# Nanobody design against an archaeal archease

The target was an archease domain-containing protein from Archaea.

Target sequence: MSYEILEHPADEKFRTEGETIEKAFSDAVEAFSEIVGGEGGMYHHDIEVESEGYEPLLFDFLDELIFLQDTEGVVVSSAEELEIEDTDEGHRLTAKIVVDNISDEMALLDIKAPTYSEMKVDHEDGKWVLQAVLDI

Starting nanobody, numbered sequentially rather than by an antibody scheme: DVQLVESGGGLVQAGGSLRLSCAASGFTISDSSTYWGRQAPGKGREWVSGISPFRGGTAYASSVKGRFTISRDNAKNTLYLQMNNLKPEDTALYYCAKRATRGTRRSYWGQGTQVTVSS

Modelled complex:
Amino acid sequence: MSYEILEHPADEKFRTEGETIEKAFSDAVEAFSEIVGGEGGMYHHDIEVESEGYEPLLFDFLDELIFLQDTEGVVVSSAEELEIEDTDEGHRLTAKIVVDNISDEMALLDIKAPTYSEMKVDHEDGKWVLQAVLDI
Amino acid sequence: DVQLVESGGGLVQAGGSLRLSCAASGFTISDSSTYWGRQAPGKGREWVSGISPFRGGTAYASSVKGRFTISRDNAKNTLYLQMNNLKPEDTALYYCAKRATRGTRRSYWGQGTQVTVSS
């Protein structure tokens, strides 16, 4: 597991590193969960996201996590079986998102949206680095 | 009905500049994630630049960073792409797009505007 929660005055920001793009994206789910306050999970939802580049893929993926929480009444904890494949139109991500049902006892941070501000998806020195900011 | 109409393409010499416009209707541009993409002959689509809803954070593909600037005018409901220091490899059909909103899961694209950069 390779991620780091960074300090940001107005919003929440994270960075992940991985030997593969899939590992970096998978660790982003755990960073997302730590920011929200998720603690583990009872079951999963399958998701699929397709975008024309890694930056919009990350944006859309984070937005899908927010959407899942809002529509299903769940909190995200981790990703399993996360795969990213190249397509004619860009990249296709599939994953099993491990979740738990939200309860009144949970102290969760409400995330409004991801942003492109300070977003990074780079391949440097044989590793992938992802960075994103979440509006709260 | 969501509609996106691009304009501002054309033929330009390498090193030149163009400004593309994307007039949006059927949605409020500041409430959506919107972006510019391009498709060069014989290649797949390539994301070029995106702008976030609300506060308008921006990001760029590495191939255009430092040369292209995305912006929007909320009063005119219009997305822009300022393209500077153009290169022959920037030759493509440029289109603007709206990402799916939560609940609809449908993206929308314009028909595009041709940019041709001659050496």
């Amino acid at each position: 597991m390779s991620y780091e929660i960074l300090e940001h005055p107005a919003d929440e920001k994270f960075r992940t590193e991985g030997e593969t793009i899939e590992k970096a994206f998978s660790d982003a789910v755990e960073a997302f969960s730590e920011i929200v306050g998720g603690e583990g999970g009872m079951y999963h939802h399958d998701i699929e996201v397709e975008s024309e580049g890694y930056e919009p893929l990350l944006f859309d993926f984070l937005d899908e996590l927010i959407f899942l929480q809002d529509t299903e009444g769940v909190v995200v904890s981790s990703a399993e079986e996360l795969e990213i494949e190249d397509t004619d139109e860009g990249h296709r991500l599939t994953a099993k998102i491990v979740v738990d049902n939200i309860s009144d006892e949970m102290a969760l941070l409400d995330i409004k949206a991801p942003t492109y501000s300070e977003m990074k998806v780079d391949h440097e020195d044989g590793k992938w680095v992802l960075q994103a900011v979440l509006d709260i | 009905d969501v509609q996106l109409v691009e304009s501002g393409g054309g033929l330009v010499q390498a090193g030149g500049s163009l400004r593309l416009s994307c007039a949006a209707s059927g949605f409020t541009i500041s409430d959506s994630s919107t972006y510019w993409g391009r498709q060069a002959p014989g290649k797949g689509r390539e994301w070029v630049s995106g702008i976030s809803p609300f506060r308008g954070g921006t990001a760029y593909a590495s191939s255009v960073k430092g040369r292209f600037t995305i912006s929007r005018d909320n009063a005119k409901n219009t997305l822009y792409l300022q393209m500077n220091n153009l290169k022959p490899e920037d030759t493509a059909l440029y289109y603007c797009a709206k990402r799916a909103t939560r609940g609809t899961r449908r993206s929308y694209w314009g028909q595009g505007t041709q940019v041709t950069v001659s050496s």

All structures and changes in binding described here were computed predictions, not experimental observations.

## The CDR loops and the target's acidic face

The first candidate combined Tyr35Gly and Ser52Thr and was expected to reduce affinity sharply, so the starting design remained the incumbent, the best so far. In CDR1, Tyr35 had rested against target Glu52 and hydrogen-bonded to it. In CDR2, Ser52 had hydrogen-bonded to target Thr115 and the Tyr116 backbone. The candidate could not be placed reliably on the target, and neither change could be blamed alone.

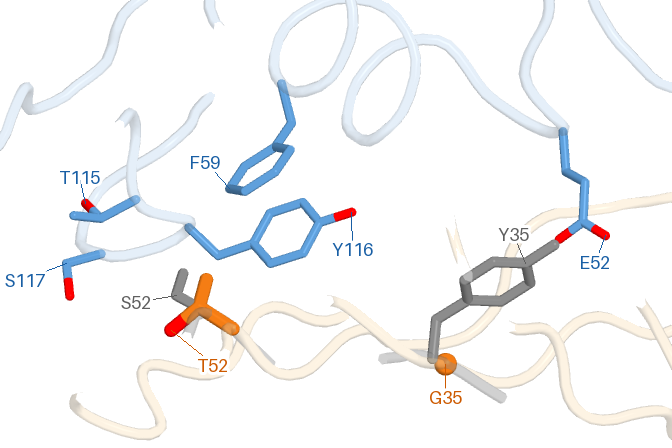
Tyr35Gly and Ser52Thr, with old side chains in gray, new ones in orange, and target residues including Glu52, Thr115 and Tyr116 in blue. Each close-up shows one of several predicted models, with close polar atoms joined by dashes; a bond that most other predictions lack is treated as absent in the text.

Arg99Asp with Arg102Ile, both in CDR3, was expected to reduce affinity. Arg99 had formed a salt bridge with target Asp60, and Arg102 with target Asp63 and Asp70. No dependable pose emerged, but replacing positive charges with an acid and a hydrocarbon probably suited this acidic surface poorly.

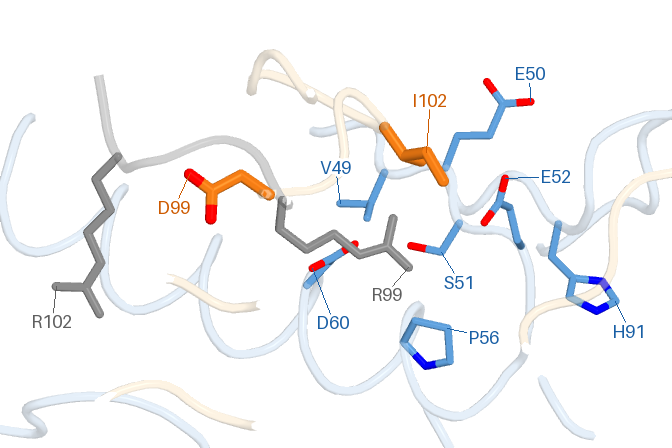
Arg99Asp and Arg102Ile laid onto the earlier design's pose, with target Glu50, Glu52 and Asp60.

For Ala59Arg in CDR2, a large reduction in affinity was expected. The alanine's methyl group had sat against target Tyr116. Arginine may have been too long for that space, although the new binding mode was uncertain.

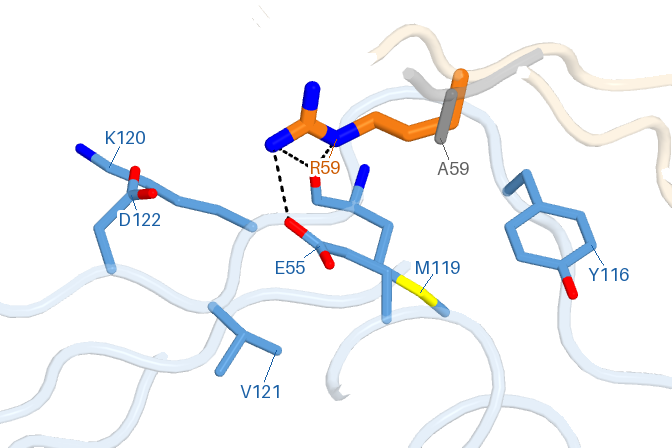
Ala59Arg with target Glu55, Tyr116 and Asp122.

Phe54Arg and Gly57Leu together were expected to reduce affinity greatly. Of these CDR2 residues, Phe54 had made no lasting contact, and Gly57 had only grazed target Thr115, Tyr116 and Ser117. With no trustworthy pose for the candidate, these sparse contacts did not explain the loss.

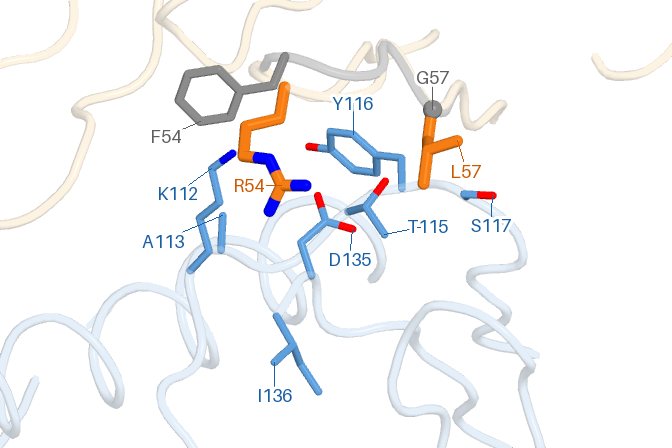
Phe54Arg and Gly57Leu laid onto the earlier design's pose, with target Thr115, Tyr116, Ser117 and Asp135.

Ser33Phe in CDR1 was expected to leave affinity about unchanged and was not kept. Serine had touched target Phe59, and the larger ring also reached Tyr116. The pose shifted, however. Binder Arg99 and Arg102 gained salt bridges to target Glu52 and Glu64, respectively, while framework Arg45 lost its bridge to Glu52 and framework Trp47 left Tyr116. Gains and losses may have cancelled.

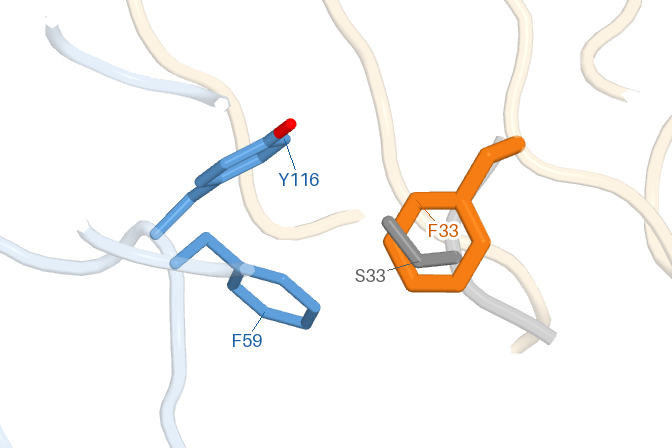
Ser33Phe with target Phe59 and Tyr116.

The pair Ser33Asn and Ser52Ala was expected to enhance affinity, and this candidate became the incumbent. Asn33 kept the contact with target Phe59. Ala52 gave up serine's hydrogen bonds and settled against target Phe59 and Tyr116, aromatic neighbours suited to a methyl group. Binder Gly56 gained a backbone hydrogen bond with Tyr116, and binder Arg99 bonded to the backbone of target Glu50. These gains plausibly outweighed binder Trp47 parting from Tyr116 and binder Arg55 from target Asp11, but neither change could be credited separately.

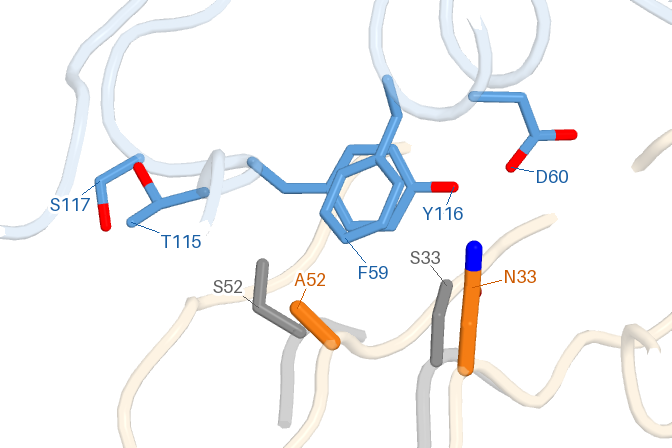
Ser33Asn and Ser52Ala with target Phe59, Thr115 and Tyr116.

## The arginines of CDR2 and CDR3

Arg105His was expected to make little difference to affinity and was not carried forward. In the incumbent, this CDR3 arginine lay against target Glu48 and hydrogen-bonded to its backbone. Histidine found no regular partner, which suggested that those contacts were dispensable.

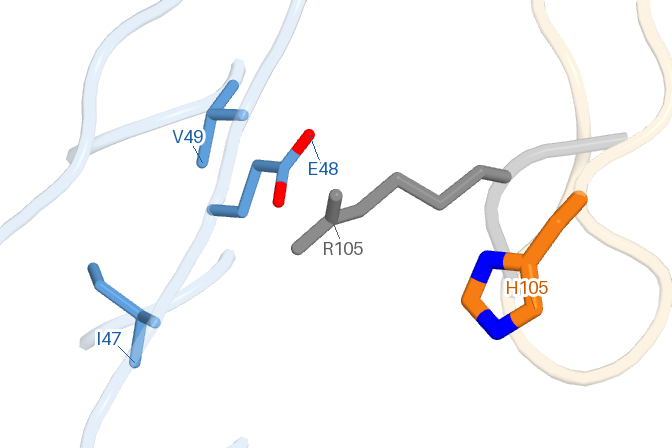
Arg105His with target Ile47, Glu48 and Val49.

With Arg55Glu in CDR2, reduced affinity was expected. The arginine's salt bridge to target Asp135 vanished, and glutamate made no stable contact, as might be expected of one acid near another. A new hydrogen bond from binder Arg99 to target Ser51 apparently did not compensate.

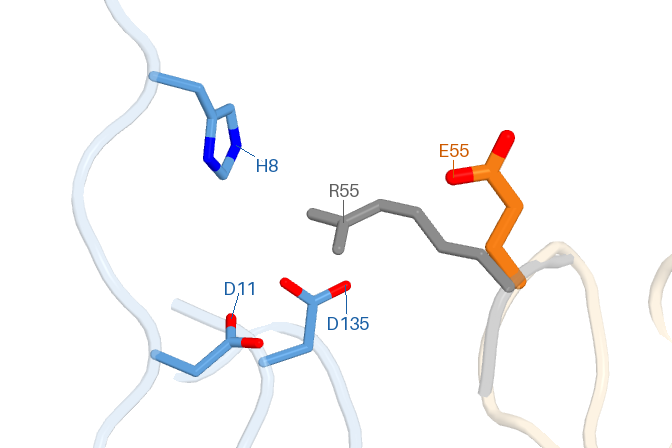
Arg55Glu with target His8, Asp11 and Asp135.

Arg102Leu was expected to reduce affinity. Arginine had paired with target Asp63, hydrogen-bonded to the Lys112 backbone and leaned on Phe67. Leucine preserved only the Phe67 contact, so the site seemed to use both arginine's hydrocarbon stem and its charged tip.

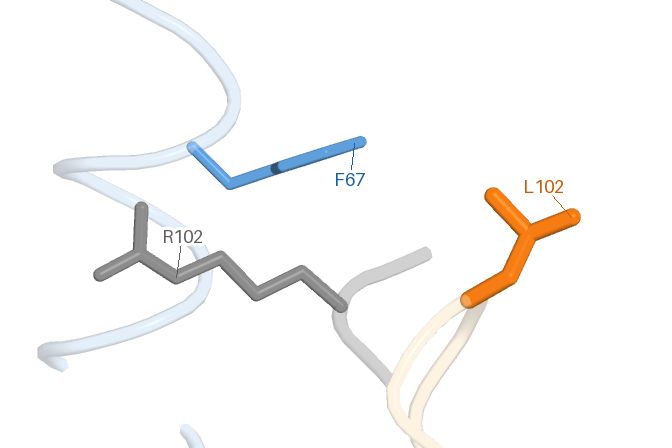
Arg102Leu with target Phe67, the old binder laid onto the new pose.

Combining Arg55Asp with Arg105Ala was expected to reduce affinity. The changes removed the side chains that had engaged target Asp135 and Glu48, and the resulting pose was uncertain. The earlier single changes made the charge reversal at position 55 the likelier cause, though this candidate did not isolate it.

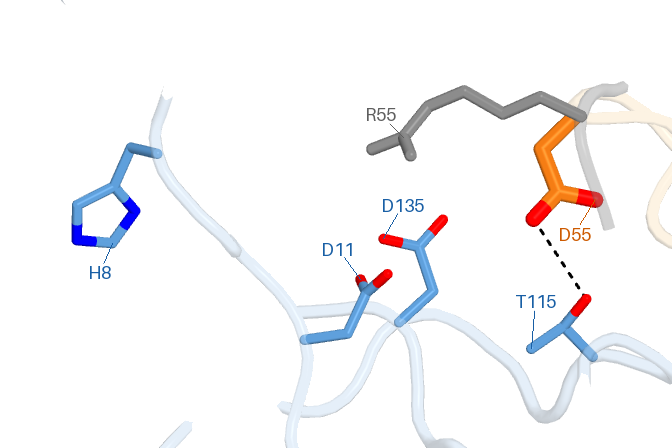
Arg55Asp with target Asp11, Thr115 and Asp135.

## CDR2 and the target loop around Tyr116

Gly57Ile was expected to reduce affinity severely. Glycine had only brushed target Tyr116 and Ser117, and no reliable placement was found with isoleucine. A branched side chain may have crowded that loop or disfavored a backbone shape that glycine adopts easily.

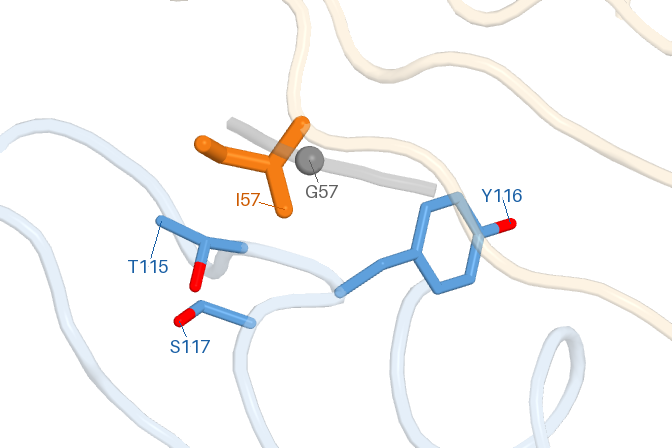
Gly57Ile with target Thr115, Tyr116 and Ser117.

For Arg55Tyr with Ala59Met, the expectation was a steep reduction in affinity. Tyrosine could not replace the salt bridge to target Asp135, and methionine added bulk where alanine had met target Tyr116. Either might have mattered, and the modelled complex was too uncertain to tell.

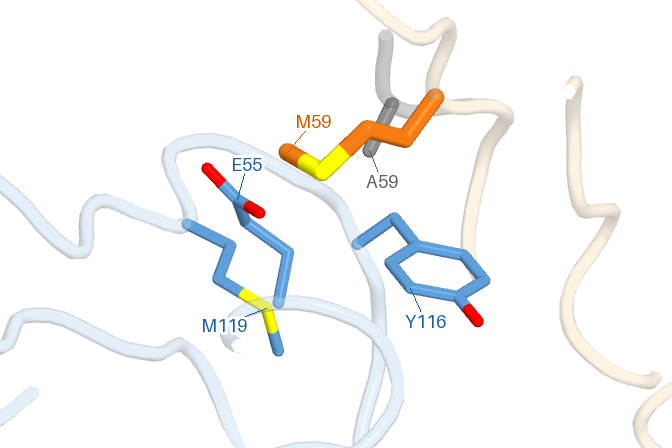
Ala59Met with target Glu55, Tyr116 and Met119.

Gly56His was expected to enhance affinity and joined the incumbent. Glycine had made backbone hydrogen bonds with target Tyr116 and Ser117. Histidine retained the bond to Tyr116, lay against target Thr115 and hydrogen-bonded to Asp135, while binder Arg102 gained a salt bridge to target Glu64. The ring probably helped by offering both a packing surface and a polar group.

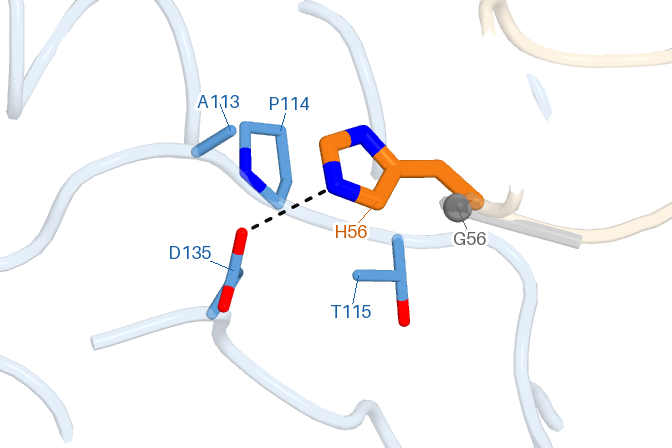
Gly56His with target Ala113, Pro114, Thr115 and Asp135.

A candidate carrying Gly50Trp and Arg105Ser was expected to reduce affinity greatly. Binder Gly50 had made only glancing contact with target Tyr116, and Arg105 had no consistent partner in this incumbent. Crowding by tryptophan was a reasonable suspicion, but the changes came together and yielded no credible pose.

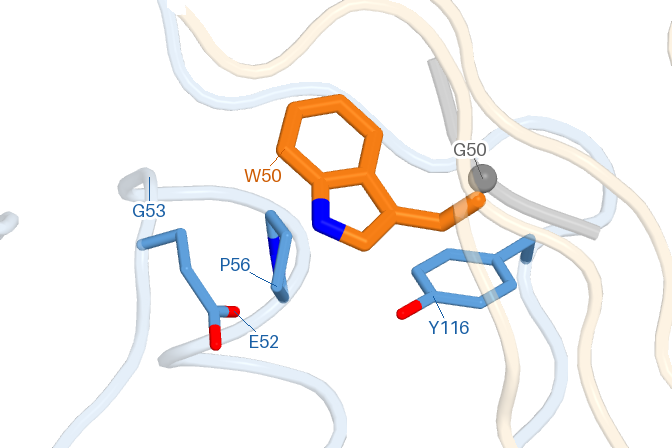
Gly50Trp with target Glu52, Gly53, Pro56 and Tyr116.

His56Gly with Thr104Arg was expected to reduce affinity. Glycine recovered the backbone bond to target Ser117 but lost histidine's contacts with Thr115 and Asp135, and the bridge from binder Arg102 to target Glu64 disappeared. Neither residue at CDR3 position 104 engaged the target steadily, so the loss probably reflected the undoing of Gly56His.

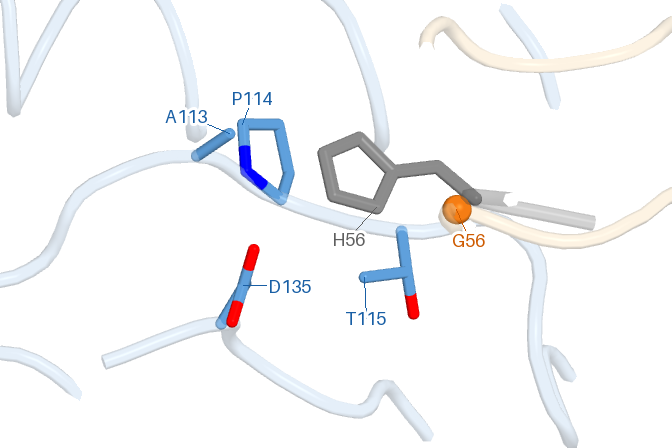
His56Gly with target Ala113, Pro114, Thr115 and Asp135.

## Around target Glu52 and Glu55

Tyr35Met in CDR1 was expected to enhance affinity and was carried forward. In the incumbent, tyrosine still touched target Glu52 but no longer hydrogen-bonded to it. Methionine kept that contact, and binder Arg99 now also packed against Glu52. The slimmer, more flexible side chain may have made room for the arginine.

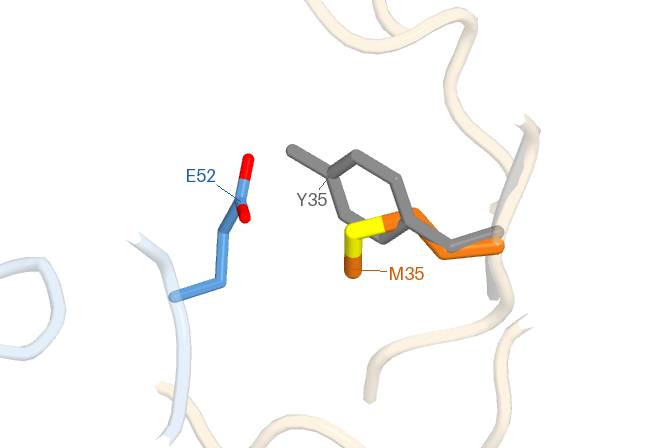
Tyr35Met with target Glu52.

Ala59Asp was expected to reduce affinity sharply, and the incumbent stood. Aspartate still touched target Tyr116, as alanine had, but brought a negative charge close to target Glu55. Repulsion probably contributed, although the arginine and methionine candidates suggested that size also mattered here.

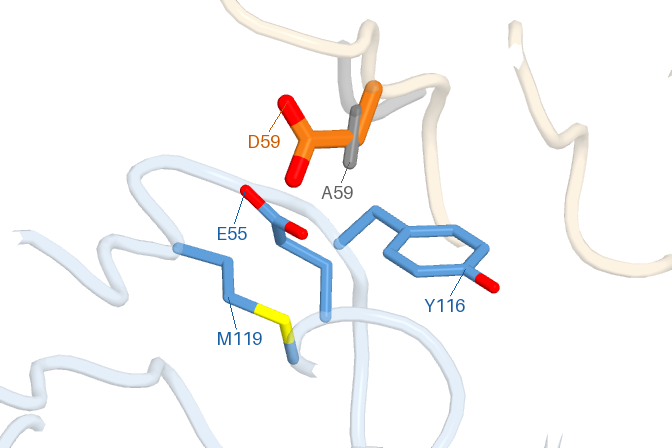
Ala59Asp with target Glu55, Tyr116 and Met119.

## The whole interface

The best design carried Ser33Asn, Tyr35Met, Ser52Ala and Gly56His. Together they were expected to enhance affinity greatly over the starting nanobody, and the interface was predicted with confidence.

Final sequence: DVQLVESGGGLVQAGGSLRLSCAASGFTISDSNTMWGRQAPGKGREWVSGIAPFRHGTAYASSVKGRFTISRDNAKNTLYLQMNNLKPEDTALYYCAKRATRGTRRSYWGQGTQVTVSS

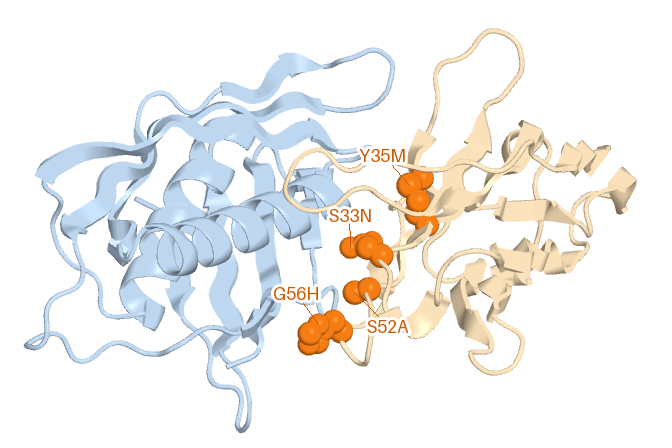
The final complex, with the target in pale blue, the binder in pale orange and side chains that differ from the start as orange spheres.

The predictions favored positive charge in CDR3 facing the target's acids, with binder Arg99 at Glu52 and Asp60, and binder Arg102 at Asp63 and Phe67. They also favored a flexible methionine at binder position 35, while framework Trp47 covered target Glu52, Glu55 and Pro56.

Around target Tyr116, the preferred binder side chains were small: alanine at 59, glycine at 57 and, on evidence from paired changes only, glycine at 50 and alanine at 52 alongside Asn33. Position 56 had room for more, and histidine there reached target Thr115 and Asp135.

The predictions argued against acids at binder positions 55 and 59, bulk at 57, 59 and probably 50, and a purely hydrophobic residue at 102.